A lone tryptophan near the start of the target chain marked one edge of the binding site on this bacterial DUF4280 domain-containing protein. The rest of the site consisted of two helical stretches and several loops, rich in leucine.

The target sequence was: MTWNLKRTAQCAKCPWIKGVDPHDIPDGYCETKHANLASTIARPGELNLGTLTVMACHESPVGDEAHCVGWLANQAGPGNNIGLRLSLMSCGNAGKIRLRGDQHERFEDTLP

The starting design, an 80-residue minibinder, was: SPEAAENRRYLRRFIALLRANGLIKDDNAAEVRRIADLLEDIARRWKDDSERNPEEWEDSGIRPMSDEFFDLLRRILAAL

Co-folded model of the target and the binder:
């Protein structure tokens, strides 16, 4: 059995995009909330037991959240989010992920 | 069966992921099972907490792993 991502295109104001002002994100951006998402981040070579959670897309509605595509690309790539990598093994449309422009390499770079 | 073959494919991918990240040194089934059980336990505690504290989790932008994650772990464990 496979599952599919609700969104595969990175939102235009995603904080993972270089040059985007996070305060321009419509609905839902809050510096404190975004900083609290550090628990979803595993750095290269780091085992982080809090990585069994996911970052929601800031443009997705409450109650019908979608994965943040920038976070997906980072944590399944240079990051070491084992829970995400495991869940993506059965994801049918992960290959359709599309990013916008240049991406920050580290979560800390997405903070104001 | 086709399902059993798929589960063995998931197990092989899981083991490869664990080795690539330095989480196991040997292909020891007991060690793989322990890590899978640990991942499930932590994810389930977060899910339970999210149900008890929905406002905090709603506001955070953090979500627990989905049912598909738990299903995948069960399939991996069944293939051991």
């Amino acid at each position: 059995m496979t599952w599919n991502l609700k969104r595969t295109a990175q939102c235009a104001k995603c904080p993972w995009i270089k040059g985007v002002d996070p305060h321009d994100i419509p609905d839902g951006y809050c510096e404190t909330k975004h900083a609290n998402l550090a628990s979803t981040i595993a750095r290269p070579g780091e085992l982080n037991l809090g990585t069994l959670t996911v970052m929601a897309c800031h443009e997705s509605p409450v109650g019908d959240e979608a994965h943040c595509v920038g976070w997906l690309a980072n944590q399944a790539g240079p990051g070491n989010n084992i829970g995400l990598r495991l869940s993506l093994m059965s994801c049918g449309n992960a290959g359709k992920i599309r990013l916008r422009g240049d991406q920050h390499e580290r979560f800390e770079d997405t903070l104001p | 069966s086709p399902e059993a073959a798929e589960n063995r494919r998931y197990l092989r991918r899981f083991i490869a992921l664990l080795r690539a990240n330095g989480l196991i040194k040997d292909d020891n089934a007991a060690e793989v099972r322990r890590i899978a059980d640990l991942l499930e336990d932590i994810a389930r505690r977060w899910k339970d907490d999210s149900e008890r504290n929905p406002e905090e989790w709603e506001d955070s932008g953090i979500r627990p792993m989905s049912d598909e994650f738990f299903d995948l772990l069960r399939r991996i464990l069944a293939a051991l």

All structures here were predicted, and every judgment of binding was computed from them rather than measured.

The binder's three helices lay against the target's Leu49, Leu52, Leu86 and Met89. The loop between its second and third helices formed backbone hydrogen bonds with the target's Val54 and Ala56. Each round altered the best design so far, called the template. Throughout, the residues being changed belong to the binder, and their contact partners belong to the target.

Round 1 tried E6Q/F69Y. Glu6, in the first helix, had only grazed Met1, while Phe69, in the third, had packed against Leu52, Gly83, Leu86 and Ser87. The computed verdict was a large loss, and the template stayed. No reliable pose emerged, so there were no new contacts to show whether the removed charge, the added hydroxyl or their combination was responsible.

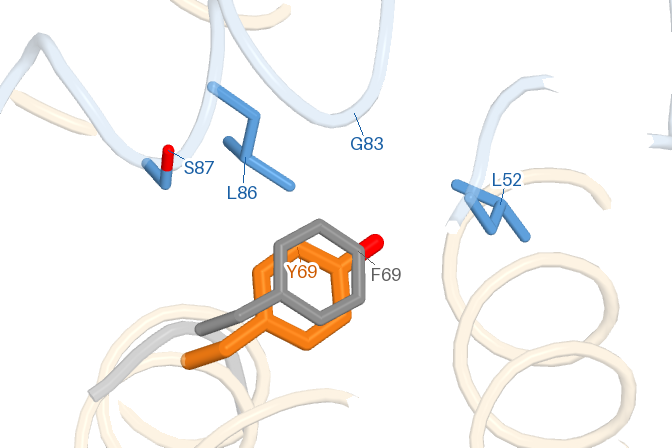
F69Y overlaid on the template's pose near Leu52, Gly83, Leu86 and Ser87, with the old side chain gray, the new one orange and the target's residues blue. Each close-up shows one of several predicted models, with close polar atoms joined by dashes; the text follows the consensus of the predictions, so the two can differ.

Round 2 made two changes in the first helix, F14N/L17M. Phe14 had rested on Leu86, and Leu17 on Arg85 and Met89. When the pair was modeled, the complex was strongly destabilized, and it was discarded. The binder could not be placed with confidence. A small polar asparagine is a poor substitute for a ring covering a leucine, which may explain the result, though the methionine could also have contributed.

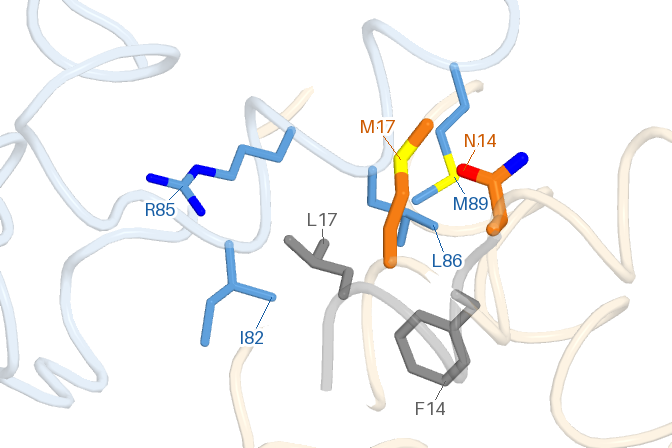
F14N/L17M overlaid on the template's pose near the target's Arg85, Leu86 and Met89.

Round 3 combined L17F/F69P, replacing the leucine on Arg85 and Met89 and the ring that spanned Leu52, Gly83, Leu86 and Ser87. With these changes, the binder was predicted to bind less avidly, so the template stood. Phe17 kept both partners and added Ile82, but Pro69 reached only Ser87. Proline covers little surface and can disrupt a helix, making it the likelier cause.

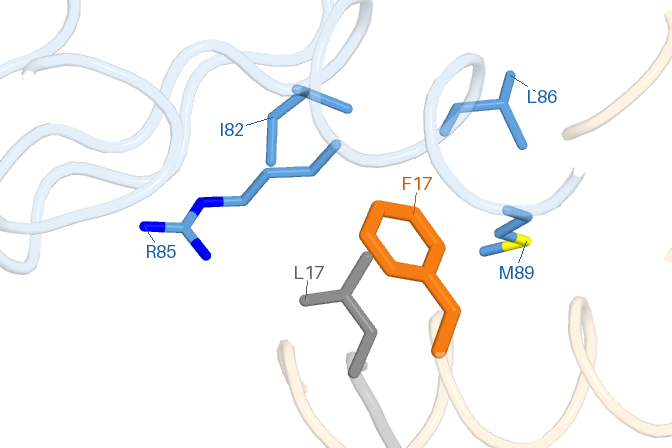
L17F beside the target's Ile82, Arg85, Leu86 and Met89.

Round 4 tested L23F/R63K, both in loops. Leu23 had touched Leu47. Arg63 had hydrogen-bonded to Val54 backbone to backbone, packed against Val54 and Glu65, and formed a salt bridge with the latter. The pair seemed to hurt predicted binding badly and was dropped. The model gave no trustworthy pose. Lysine retains the positive charge, so charge alone was apparently not enough to preserve the complex.

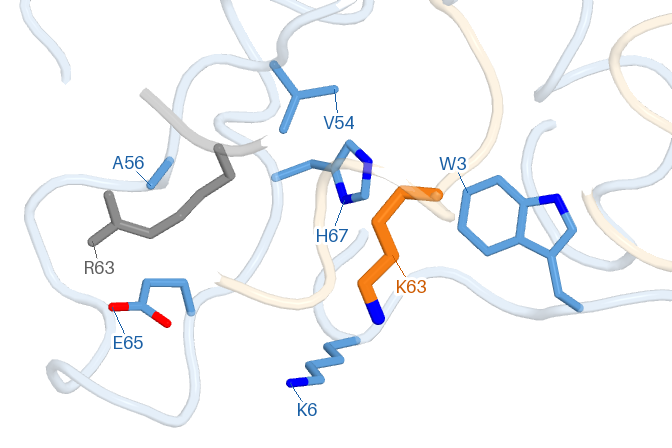
R63K overlaid on the template's pose near the target's Val54, Ala56 and Glu65.

Round 5 introduced D59L/F69W. Asp59, in the long loop, had scarcely reached Lys33, and Phe69 still had its four partners. The computed verdict was neutral, leaving the template in place. Trp69 kept all four and hydrogen-bonded to the backbone of Gly83, while the backbone of Leu59 bonded to Lys33. The binder's Met65 lost Val54. A larger ring appeared to fit, but the extra hydrogen bonds brought no net benefit.

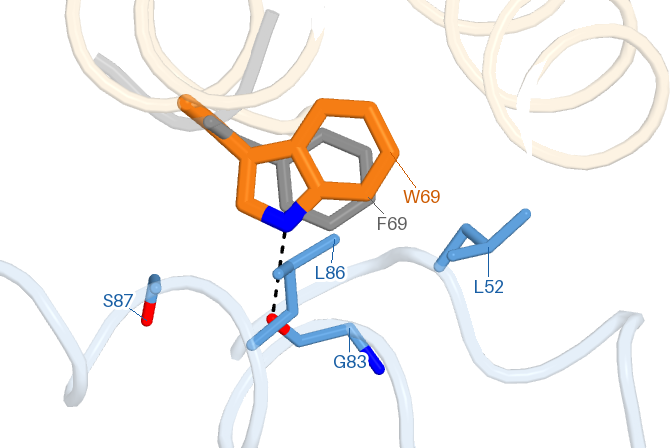
F69W among the target's Leu52, Gly83, Leu86 and Ser87.

Round 6 tried L23I/R63D, altering the leucine on Leu47 and the arginine paired with Val54 and Glu65. When this variant was modeled, the complex was severely destabilized, and the template was retained. No dependable pose was found. Aspartate could repel Glu65, but that would not account for the earlier lysine result. Both variants also replaced Leu23, so the two positions could not be separated.

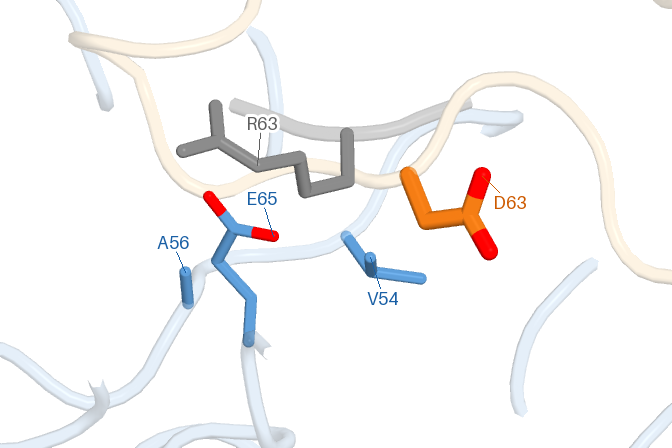
R63D overlaid on the template's pose near the target's Val54, Ala56 and Glu65.

Round 7 made the single change E68S in the third helix, where Glu68 had lain against Trp3. With serine there, the binder was predicted to bind more avidly, and this design became the template. Ser68 still touched Trp3. Elsewhere, the binder's Asn21 gained Leu47 and its Phe69 lost Leu52. Removing a charge from beside the tryptophan ring may have spared the cost of stripping water from a carboxylate.

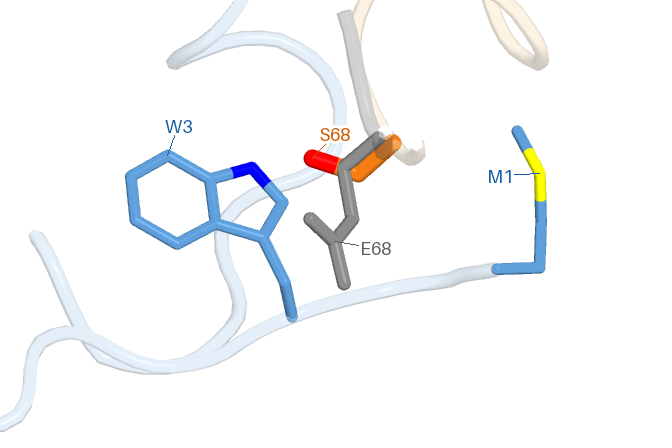
E68S beside the target's Met1 and Trp3.

Round 8 tested P64K in the long loop, where Pro64 had just brushed Val54. The change seemed to do serious harm to modeled binding and was not kept. Lys64 found no steady partner. Contacts shifted around it: the binder's Trp57 lost Thr53 and its Ala43 lost Leu52, although others formed. Proline restricts the backbone, so it may have held the loop in shape while touching little itself.

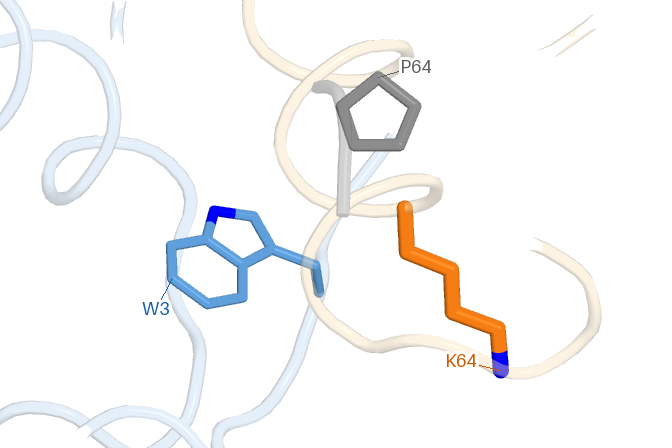
P64K and the target's Trp3, with the old binder overlaid on the new pose.

Round 9 changed the next loop residue, with M65L. Met65 had packed against Leu52, Thr53, Val54 and Gly83. The computed verdict was no real difference, so methionine stayed. Leu65 retained only Leu52 and Gly83, and the binder's Phe69 lost Gly83. A shorter hydrophobic side chain apparently covered the part of this patch that mattered.

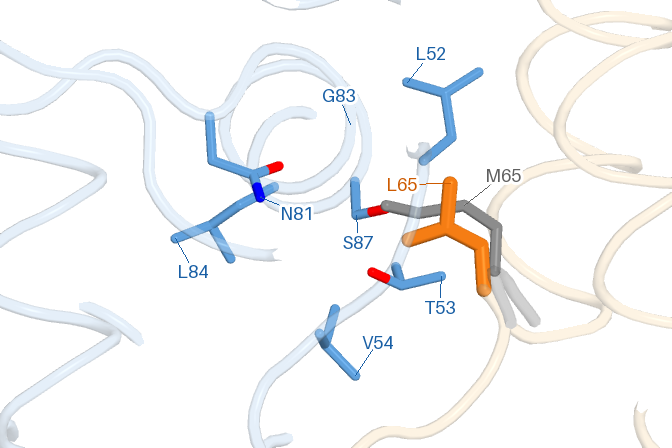
M65L near the target's Leu52, Thr53, Val54 and Gly83.

Round 10 paired Y10S/N21M in the first helix. Tyr10 had covered Met89 and Ser90, while Asn21 had touched Leu47 and hydrogen-bonded to Asn80. When the pair was modeled, the complex was destabilized, and the template held. Ser10 hardly reached Met89, which the binder's Leu17 also lost, and Met21 traded its partners for Ile82. Uncovering Met89 was a plausible cause, though the lost hydrogen bond could not be excluded.

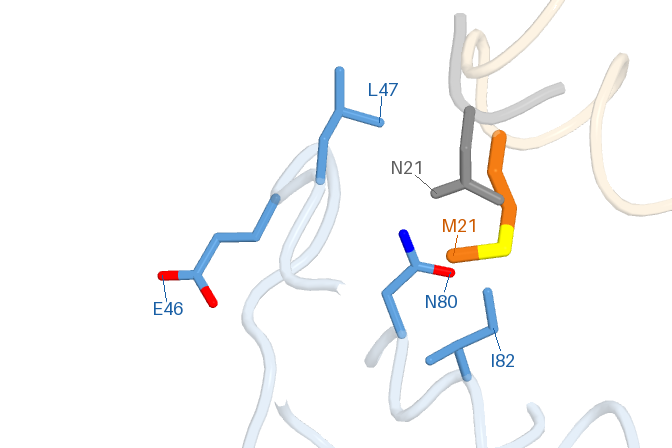
N21M near the target's Leu47, Asn80 and Ile82.

Round 11 tried D71L/R75N in the third helix. Asp71 had packed against Met1, and Arg75 had grazed it. With both replaced, the binder was expected to bind much as before, and neither change was adopted. Leu71 and Asn75 both contacted Met1, and the binder's Phe69 regained Leu52. Chain ends are often mobile, which may be why packing there counted for little.

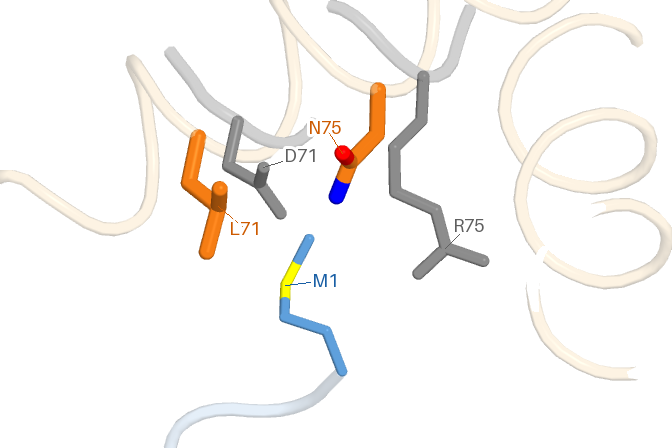
D71L/R75N beside the target's Met1.

Round 12 tested W46N/D59G. Trp46, in the second helix, had lain on Leu52 and Thr53, while Asp59 had only skimmed Lys33. The pair seemed to help predicted binding and entered the template. Asn46 replaced the packing with a hydrogen bond to the backbone of Leu52, and Gly59 remained at the fringe of Lys33. Shedding the bulky ring or freeing the loop might have eased the fit, but neither change was tested alone.

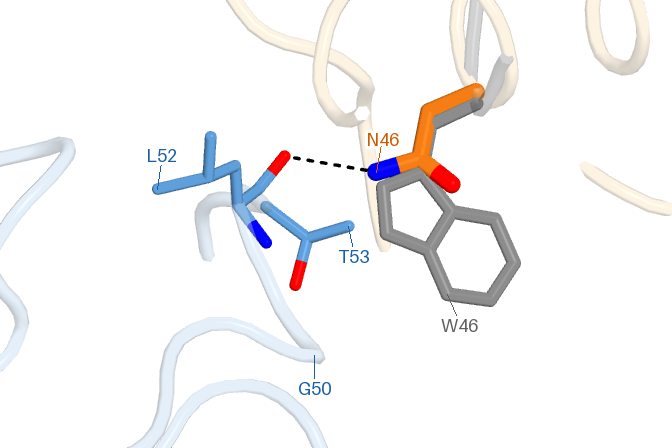
W46N near the target's Gly50, Leu52 and Thr53.

Round 13 combined Y10S/L39A. Tyr10 had covered Met89 and Ser90, and Leu39, in the second helix, had packed against Leu52. The computed verdict was a heavy loss, so the template remained. No convincing pose was obtained. Shrinking both side chains probably removed hydrophobic cover from two parts of the site at once. Both variants carrying Y10S had now fallen behind.

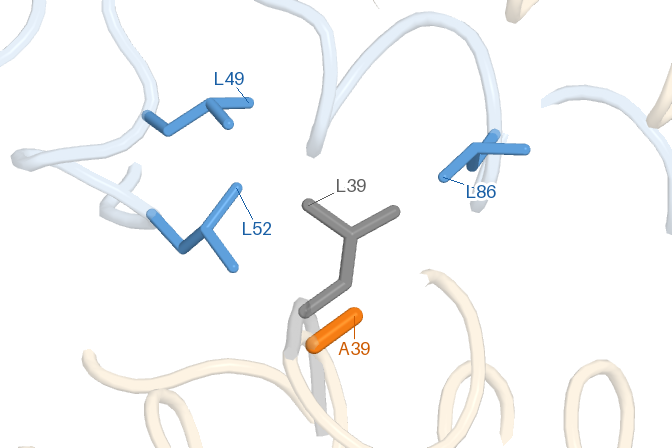
L39A overlaid on the template's pose near the target's Leu49, Leu52 and Leu86.

Round 14 made L39I/I42S in the second helix. Leu39 had touched Leu52, and Ile42 both Leu49 and Leu52. When these changes were modeled, the complex was less stable, and they were set aside. Ile39 reached both leucines, Ser42 kept only Leu52, and the binder's Leu72 lost Met89. A small polar residue against these leucines was the likelier liability, although isoleucine's different branching may also have mattered.

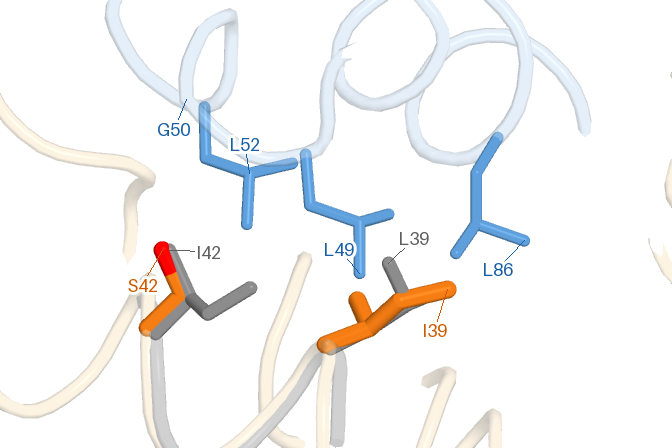
L39I/I42S near the target's Leu49, Leu52 and Leu86.

Round 15 introduced S60G/S68H. Ser60, in the long loop, had lightly touched Lys33 and Leu37, and Ser68 had rested on Trp3. With this pair, the binder was predicted to bind about as well, and the template was unchanged. Gly60 and His68 kept the same contacts. Histidine is largely uncharged, so the result fitted the idea that losing glutamate's charge had mattered more than serine's size.

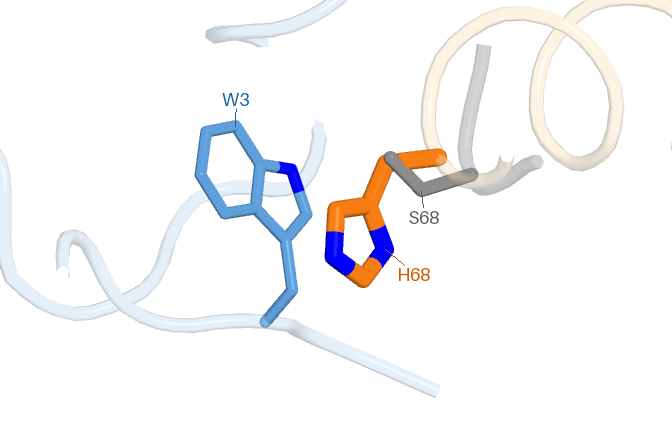
S68H beside the target's Trp3.

Round 16 tried N21M/F69Y. Asn21 had contacted Leu47 and Asn80, and Phe69 in this template had packed against Gly83 and Leu86. The pair seemed not to matter for modeled binding and was not carried forward. Met21 again moved to Ile82, while Tyr69 kept both partners. This pointed toward Y10S as the problem in round 10. It also showed that tyrosine could be accommodated at position 69, leaving round 1 unexplained by the contacts.

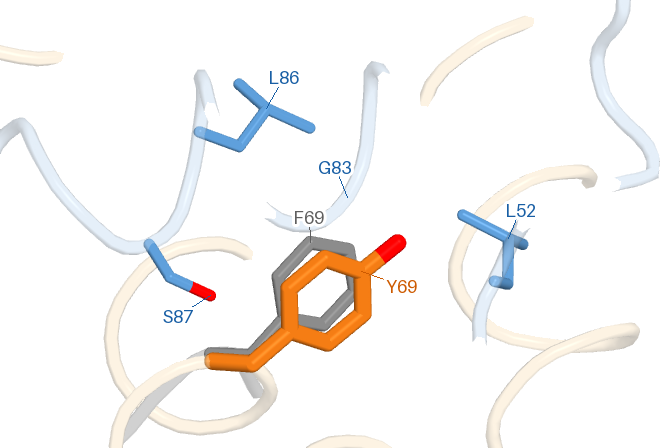
F69Y among the target's Leu52, Gly83, Leu86 and Ser87.

Round 17 tested N46L/S66G. Asn46 had hydrogen-bonded to the backbone of Leu52, and Ser66, in the long loop, had lacked a steady partner. The computed verdict was a gain, and this design became the template. Leu46 packed against Leu52, Gly66 still made no lasting contact, and the binder's Arg63 lost its salt bridge to Glu65. Leucine may have restored hydrophobic contact without tryptophan's bulk, though glycine's flexibility could share the credit.

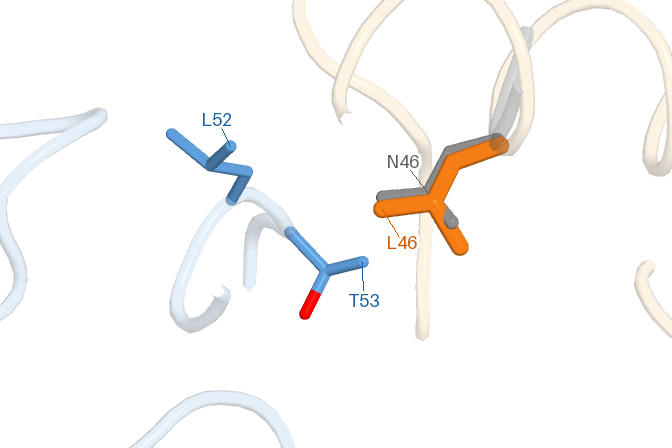
N46L beside the target's Leu52 and Thr53.

That design was the best overall. It differed from the start by W46L/D59G/S66G/E68S and was predicted to bind far better, with a confidently modeled interface in which the backbone of Gly59 hydrogen-bonded to Lys33.

Its sequence was: SPEAAENRRYLRRFIALLRANGLIKDDNAAEVRRIADLLEDIARRLKDDSERNPEEWEGSGIRPMGDSFFDLLRRILAAL

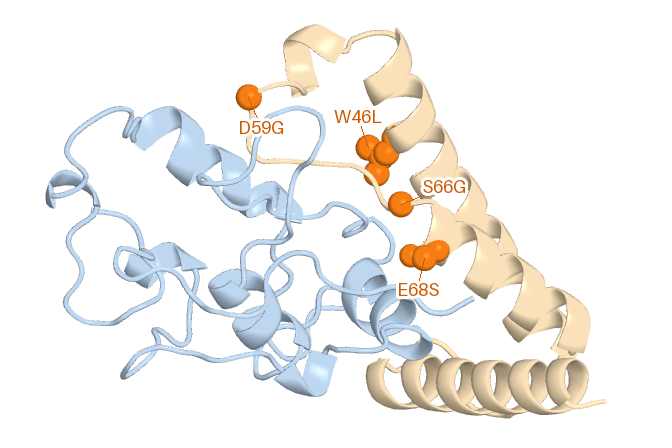
The final complex, with the target pale blue, the binder pale orange and the side chains that differ from the start as orange spheres.

The predictions favored a binder that covered two hydrophobic patches. The target's Leu86 and Met89 were met by the binder's Tyr10, Phe14, Leu17, Phe69 and Leu72, with aromatic rings the preferred choice at 10, 14 and 69. The target's Leu49 and Leu52 suited aliphatic side chains at binder positions 39, 42 and 46, with methionine or leucine at 65. Beside the target's Trp3, serine or histidine at 68 appeared preferable to glutamate.

The best models also kept backbone hydrogen bonds from the binder's Gly61 and Arg63 to the target's Ala56 and Val54, along with Pro64 and glycines at 59 and 66. The salt bridge to Glu65 appeared dispensable, and extra packing on Met1 offered little. The predictions argued against replacing Pro64 with lysine and, less decisively because the changes came in pairs, against proline at 69, small or polar residues at 10, 14, 39 and 42, and altering Leu23 and Arg63 together.